The target is the viral helicase C-terminal domain of the movement and silencing protein TGBp1 from Indian citrus ringspot virus.

Target sequence: PTTHRFGHSTAEFLTSLGIETYAHKPDRLTIANIFKTEPHGQVIACDLDTQQLAARHSLDYLRPCQSIGKTFKDTTILISHELNRDTLTKEIYIALTRHTNSVTILTPDAPSTSS

Starting nanobody, numbered sequentially along the chain: QVQLVETGGGLVQPGGSLRLSCTASGFTYSNYYMNWVRQAPGKGLEWLSGIETGTGNTYYADSVKGRFTISRDNAKNTLYLQMNSLQPDDTAVYFCAKPGGLPEEPTRNPDEFAYWGQGTQVTVSS

The two are predicted to dock like this:
Amino acid sequence: PTTHRFGHSTAEFLTSLGIETYAHKPDRLTIANIFKTEPHGQVIACDLDTQQLAARHSLDYLRPCQSIGKTFKDTTILISHELNRDTLTKEIYIALTRHTNSVTILTPDAPSTSS
Amino acid sequence: QVQLVETGGGLVQPGGSLRLSCTASGFTYSNYYMNWVRQAPGKGLEWLSGIETGTGNTYYADSVKGRFTISRDNAKNTLYLQMNSLQPDDTAVYFCAKPGGLPEEPTRNPDEFAYWGQGTQVTVSS
């Protein structure tokens, strides 16, 4: 009887990465440049490089393992590499699925967004 | 969404002092590298000073080192620039600014700053 936390946008994204996923509500998924876009909500840093970066910026962050079983309205996940079918890991999957309203994926490879 | 507002500018005589303030508002995770930049009449942007919130490390351009002091009151979310021994060539609009996102290193290049205040005018004249 576990309800799905996340919504259609995240489900479609995971399906495009090879994990068939269904959801029953809306949400928002955004991909943006880690060097140009302010994080918001709960930060989850998915690898050592982004954990070190988050620490340097004095951010209050979780590692993916620390987020297991937790639910947040909005999350920002930090990934040090391009996210695609070949780079999706268990840790990234956990991080992508903690939100109820929105997830923002920050990577070095994403195009920048204006503030 | 960070909003930056500078105050404390004005008219001062040569040799005088001013303290500028920059108040950040909104909810933000990243207040990690805050900077002062100025623009004199007819000139480009000149980076003056920066501070890393986490470490407290401070950085200064050679043109202001020894005369200007950057500091931050974390409780008030306010950045300060104490300017002493002001001279007419310090006349400029002074901005506080920060990079967006999570840059790996501090930068002294104003082109890298994504958030800017409106600026405050400092005029040094007899």

All structures and mutational effects described here are computed predictions about the interface, not measurements.

The first candidate carries p.Tyr29Asp in the binder's CDR1, where the tyrosine only grazes target Leu59. The mutation is predicted to be beneficial, and this design becomes the baseline. Asp29 hydrogen-bonds to target His57 and rests against His57 and Leu59, which apparently outweighs its proximity to the like-charged target Glu38 and the loss of binder Ser30's backbone bond to that residue.

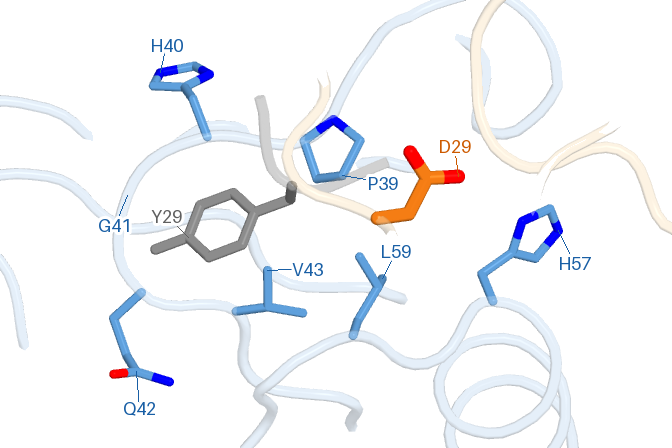
The p.Tyr29Asp site, with the old side chain in gray, the new in orange, and target residues including Pro39, His57 and Leu59 in blue. In every panel, a dashed line is a polar contact in that particular model; the discussion ignores those that don't recur across predictions.

In CDR3, p.Pro103Arg replaces a proline that lies against target His57 and bonds to it through the backbone. The candidate ranks worse. Arg103 keeps the hydrogen bond but not the packing, so it probably gives up the ring's fit and rigidity for little return.

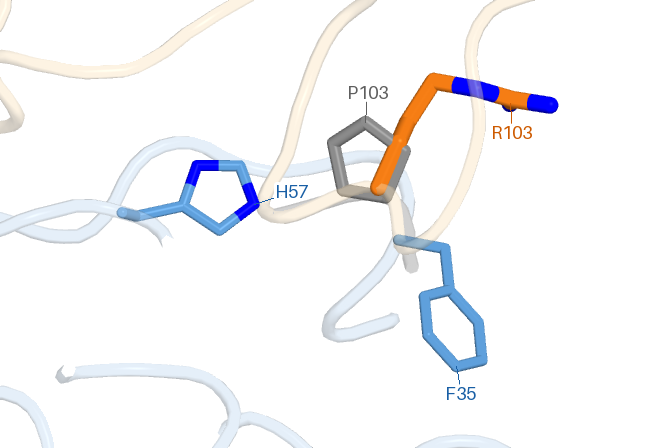
The p.Pro103Arg mutation beside target Phe35 and His57.

Next, p.Gly100Pro, p.Leu102Phe and p.Pro103Gln are combined. Binder Gly100 brushes target Phe35, Lys36 and Glu38, and Pro103 meets target His57. Binder Leu102 pairs its backbone with target Ile34 and nestles among Ile34, Pro39, Leu53, His57, Leu59 and Leu78. The set is predicted to be strongly deleterious. No reliable binding mode emerges, perhaps because the loop no longer fits this largely hydrophobic pocket.

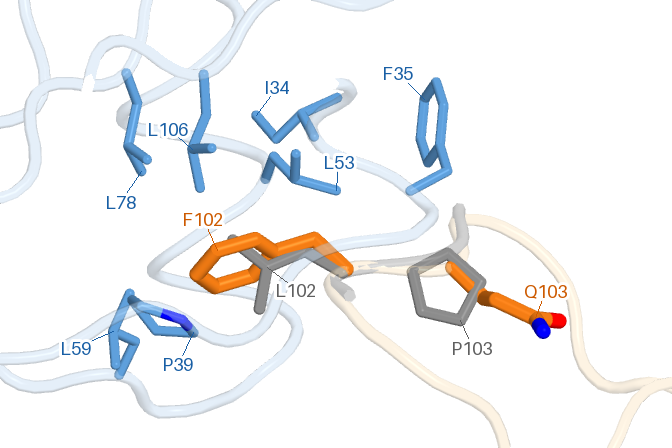
Mutations p.Leu102Phe and p.Pro103Gln among target residues including Ile34, Phe35 and Leu53.

The CDR2 mutation p.Glu52Tyr alters a residue in marginal contact with target Arg56. It ranks worse than the baseline. Tyr52 lies along Arg56 and bonds to its backbone, so the contacts do not explain the decline, although removing a negative charge near arginine may matter.

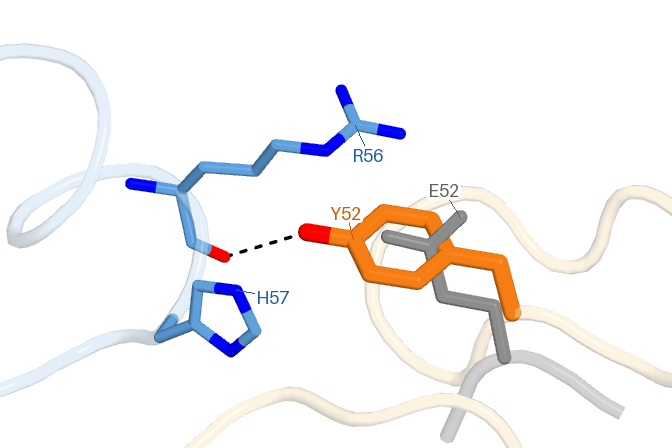
The p.Glu52Tyr mutation with target Arg56 and His57.

Another candidate joins p.Asn31Glu, p.Gly100Trp and p.Gly101His. In the baseline, Asn31 hydrogen-bonds to target Arg56 and His57, Gly100 lightly meets the target, and the Gly101 backbone bonds to target Glu38. The result ranks far worse. Its placement is uncertain; bulky rings in place of glycines could crowd the loop, but no mutation is isolated.

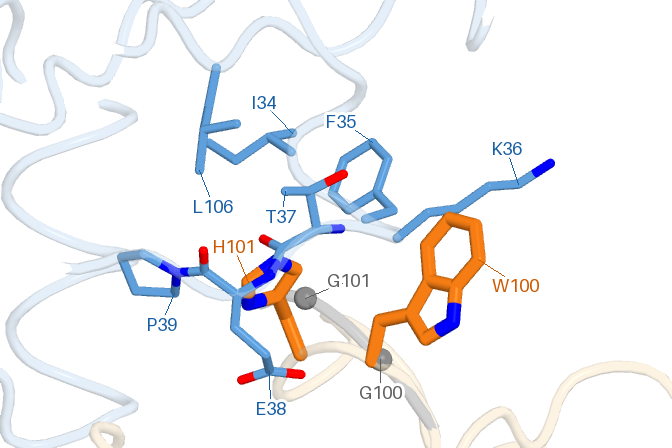
Mutations p.Gly100Trp and p.Gly101His, overlaid on the earlier pose near target Ile34 through Pro39.

With p.Tyr33Ser, the binder exchanges a tyrosine that hydrogen-bonds to target Arg56. The predicted effect is strongly deleterious. Serine, presumably too short to reach, makes no stable contact. Binder Gly101 and Tyr115 also lose contacts with target Glu38, suggesting that Tyr33 helps seat the wider interface.

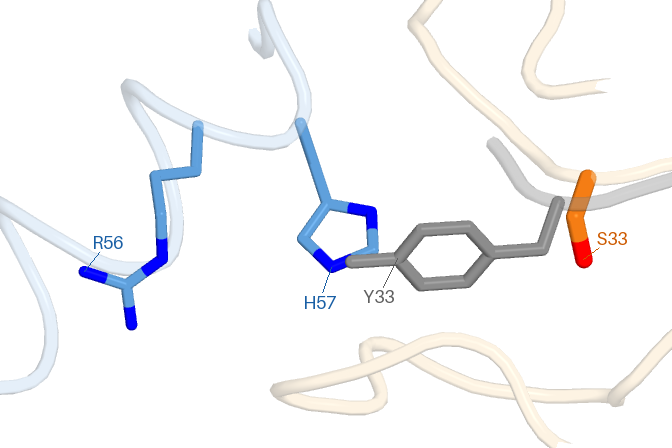
The p.Tyr33Ser mutation near target Arg56 and His57.

The mutation p.Pro103Gly removes the ring that rests on target His57. This candidate ranks far worse. It cannot be placed reliably, plausibly because glycine loosens the backbone next to binder Leu102.

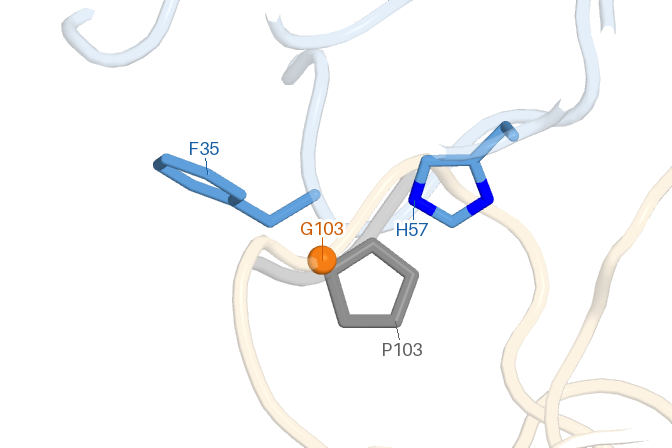
The p.Pro103Gly site with target Phe35 and His57.

A further combination, p.Leu102Phe, p.Pro103Gly and p.Glu105Arg, changes the pocket leucine, the proline against target His57, and a glutamate without lasting target contact. It is predicted to be strongly deleterious. No dependable complex is modelled, and the glycine, given its effect alone, could suffice to explain this.

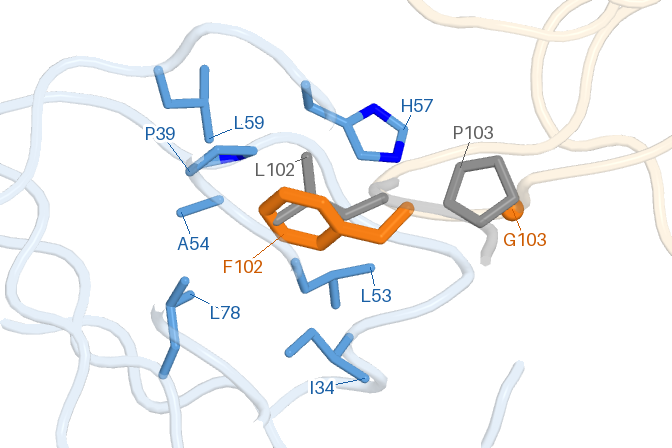
Mutations p.Leu102Phe and p.Pro103Gly with target residues including Ile34, Leu53 and His57.

Histidine takes the proline's place against target His57 in p.Pro103His. The change is predicted to be neutral and is not carried forward. His103 keeps the backbone bond to His57, leans on target Phe35 and bonds to its backbone, while binder Glu104 loses its Phe35 packing. Gains and losses seem to cancel.

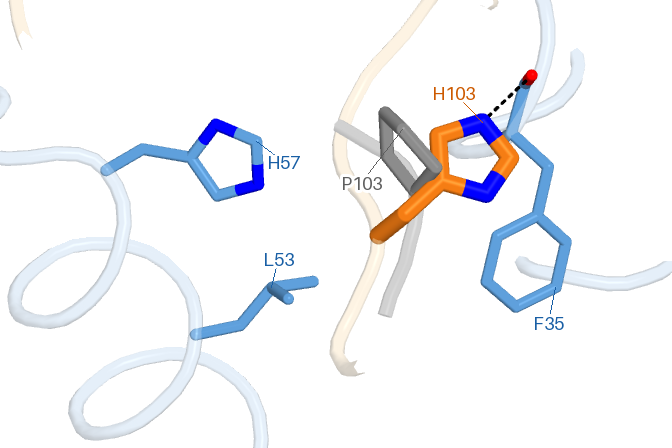
The p.Pro103His mutation with target Phe35, Leu53 and His57.

The mutations p.Asp29Glu, p.Tyr33Ile and p.Gly101Trp replace residues that hydrogen-bond to target His57, Arg56 and Glu38, respectively. Together they rank far worse. The binding geometry is unresolved; losing Tyr33 is a plausible contributor, as the serine variant suggests, but the effects cannot be separated.

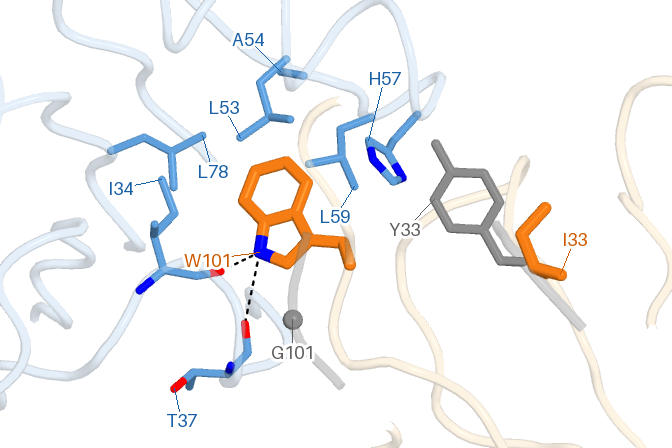
Mutations p.Gly101Trp and p.Tyr33Ile with target residues including Ile34, Leu53 and His57.

On its own, p.Leu102Gln changes the side chain lodged between target Ile34, Leu53, Leu59 and their neighbours. A strongly deleterious effect is predicted. The model finds no convincing pose, consistent with a polar amide being poorly suited to a hydrophobic pocket.

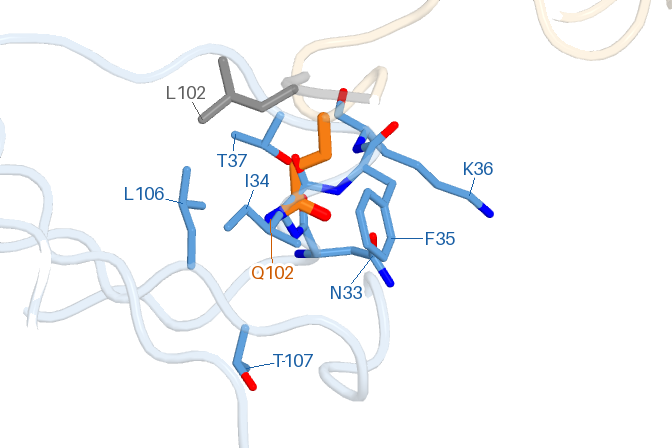
The p.Leu102Gln variant overlaid on the earlier pose, near target residues including Ile34, Phe35 and Leu106.

Another candidate combines p.Asp29Arg, p.Gly101Leu and p.Tyr115His. Beforehand, Asp29 touches target His57 and Leu59, while Gly101 and Tyr115 bond to target Glu38. It ranks worse. Arg29 forms a salt bridge with Glu38, but His115 makes little contact and the binder shifts. Leu101 occupies part of the pocket, while binder Leu102 loses target Ile34 and Pro39, so the adjacent leucines may compete.

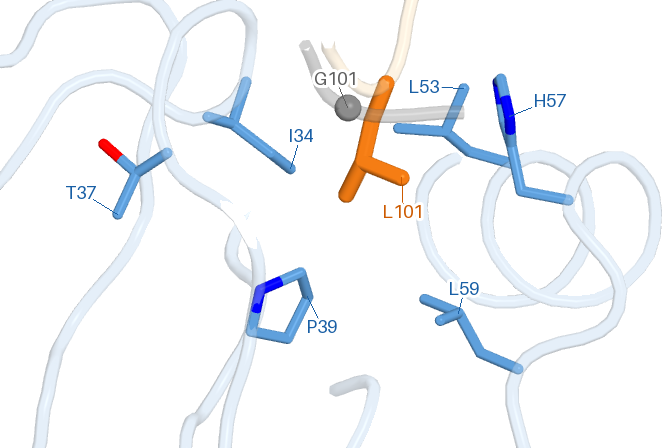
The p.Gly101Leu site near target Pro39, Leu53, His57 and Leu59, with the old binder overlaid on the new pose.

The set p.Asp29Tyr, p.Gly100Pro and p.Pro103Leu alters the aspartate and proline that touch target His57, and the glycine skirting target Phe35. It ranks far worse than the baseline. No trustworthy arrangement is found. Proline at position 100 might distort CDR3, though it is never tested alone.

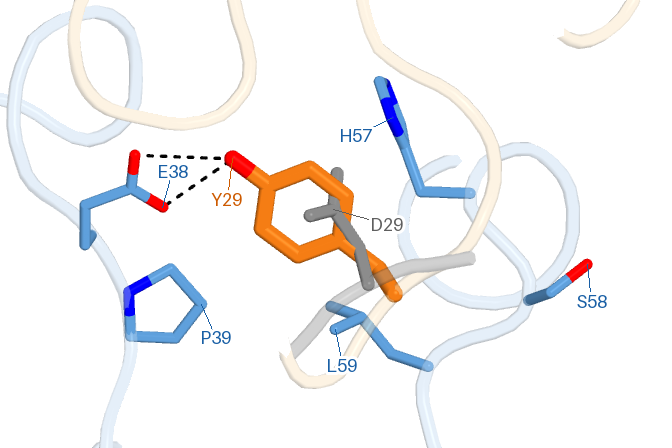
The p.Asp29Tyr mutation with target Glu38, Pro39 and His57 through Leu59.

In p.Asn31Pro, p.Pro99Leu and p.Glu104Ile, the outgoing residues respectively bond to target Arg56 and His57, graze Glu38, and lie against Phe35. The combination is predicted to be deleterious. Ile104 retains Phe35 and adds a backbone bond to Arg56, and Leu99 remains peripheral. Pro31 has no persistent contact, which is the likeliest cost.

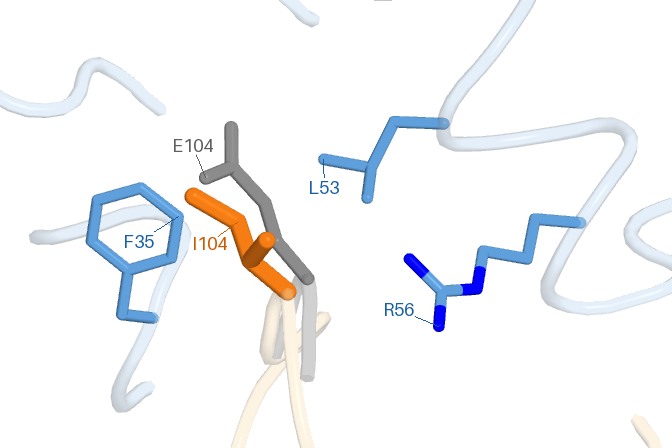
The p.Glu104Ile mutation with target Phe35, Leu53 and Arg56.

Taken alone, p.Leu102Phe substitutes an aromatic ring for the leucine in the target's pocket. The candidate ranks far worse. It has no well-defined pose, which, alongside the glutamine result, suggests that the pocket selects for size and shape as well as hydrophobicity.

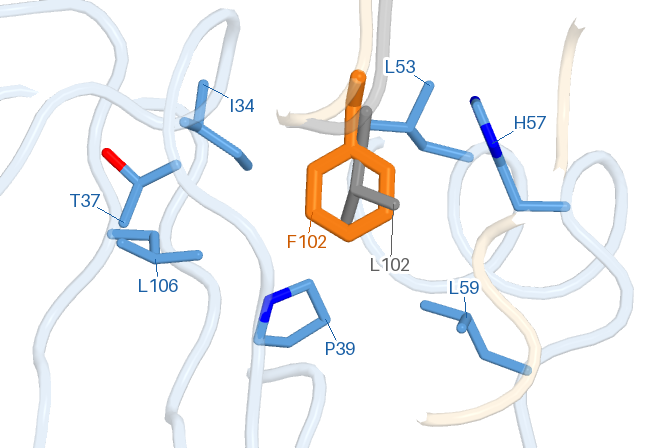
The p.Leu102Phe mutation among target residues including Ile34, Pro39, Leu53 and Leu59.

The mutation p.Asn31Thr replaces the amide that reaches the backbone of target Arg56, on a residue that also touches His57. It is predicted to be deleterious. Thr31 holds no steady contact, probably because its shorter, branched side chain cannot reproduce the asparagine's geometry.

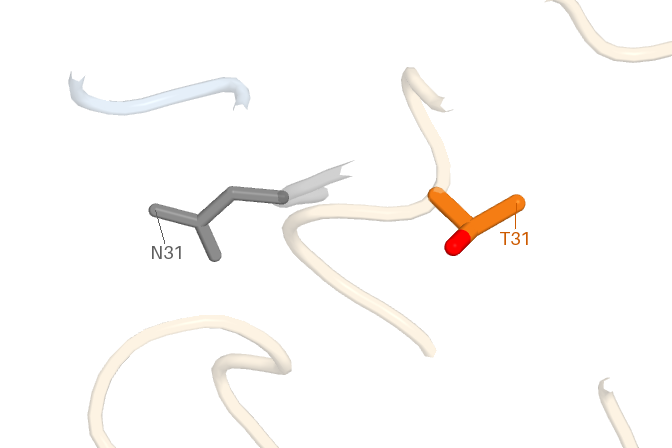
The p.Asn31Thr site, with the old binder overlaid on the new pose and no target residue near enough to draw.

A candidate then combines p.Asp29Tyr, p.Pro103Arg and p.Glu104Pro, at positions where Asp29 and Pro103 engage target His57 and Glu104 touches target Phe35. It ranks better and becomes the baseline. Tyr29 now bonds to target Glu38 and lies against Pro39, His57 and Leu59. Arg103 rests on target Phe35 and bonds to its backbone, while Pro104 meets target Phe35 and Leu53 and makes a backbone bond to Arg56. Binder Leu102 loses its packing against target Ile34. Since Tyr29 and Arg103 were each less favorable in single comparisons, the gain appears to depend on context, perhaps a loop stiffened by Pro104.

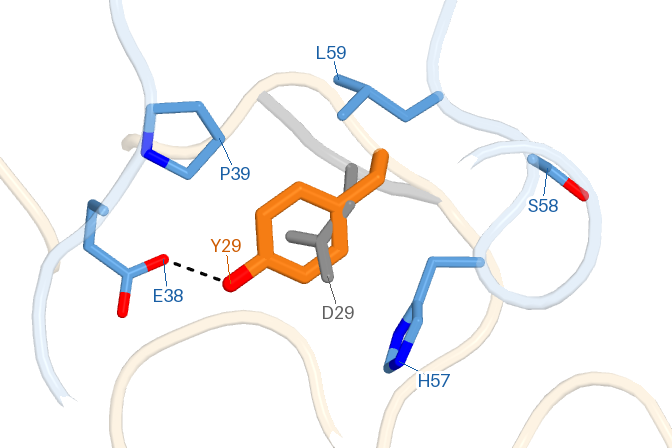
The p.Asp29Tyr site beside target Glu38, Pro39, His57, Ser58 and Leu59.

From this baseline, p.Arg103Gly removes the side chain that engages target Phe35. The prediction is strongly deleterious. Gly103 keeps only the backbone bond to target His57, and binder Tyr29 loses contacts with target Glu38, His57 and Leu59, although other CDR1 residues gain some packing. Lost contact and added flexibility in CDR3 may thus disturb CDR1 as well.

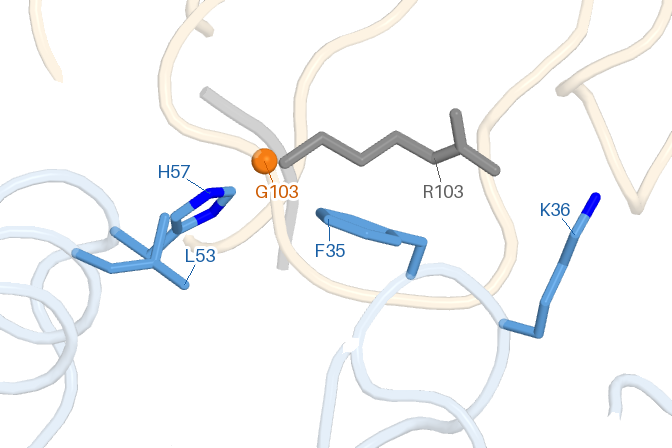
The p.Arg103Gly mutation with target Phe35, Lys36, Leu53 and His57.

The best design overall is therefore the one with Tyr29 restored, differing from the start only by p.Pro103Arg and p.Glu104Pro. It ranks far better than the starting nanobody, and its interface is predicted with moderate confidence.

Final sequence: QVQLVETGGGLVQPGGSLRLSCTASGFTYSNYYMNWVRQAPGKGLEWLSGIETGTGNTYYADSVKGRFTISRDNAKNTLYLQMNSLQPDDTAVYFCAKPGGLRPEPTRNPDEFAYWGQGTQVTVSS

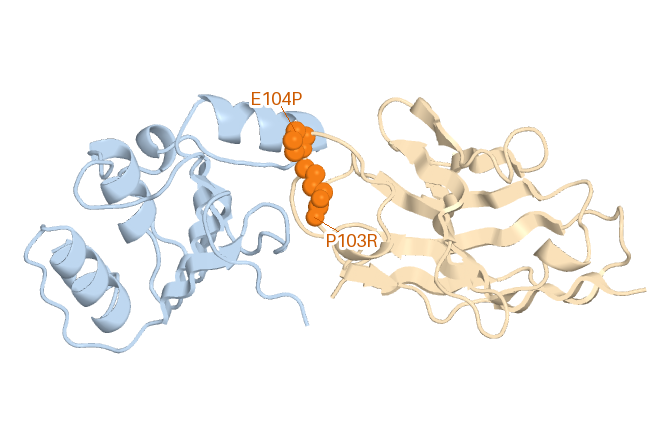
The final complex, with the target in pale blue, the binder in pale orange, and side chains that differ from the start as orange spheres.

Against this target, the predictions favor a binder that places Leu102 in the hydrophobic pocket around target Pro39, Leu53, Leu59 and Leu78, with its backbone paired to target Ile34. Beside it, they favor Arg103 and Pro104 together against target Phe35, accompanied by Tyr29 spanning target Glu38 and His57. Polar partners complete the modelled interface: binder Asn31, Tyr33 and acidic Glu52 address the target's Arg56 and His57 patch, while binder Lys98, Tyr115 and the Gly101 backbone hold target Glu38.

The predictions disfavor glutamine or phenylalanine at binder position 102, glycine at 103, tyrosine at 52, and replacements that forfeit the hydrogen bonds of Asn31 or Tyr33. They also lean toward keeping Gly100 and Gly101, although that evidence comes only from combined mutations.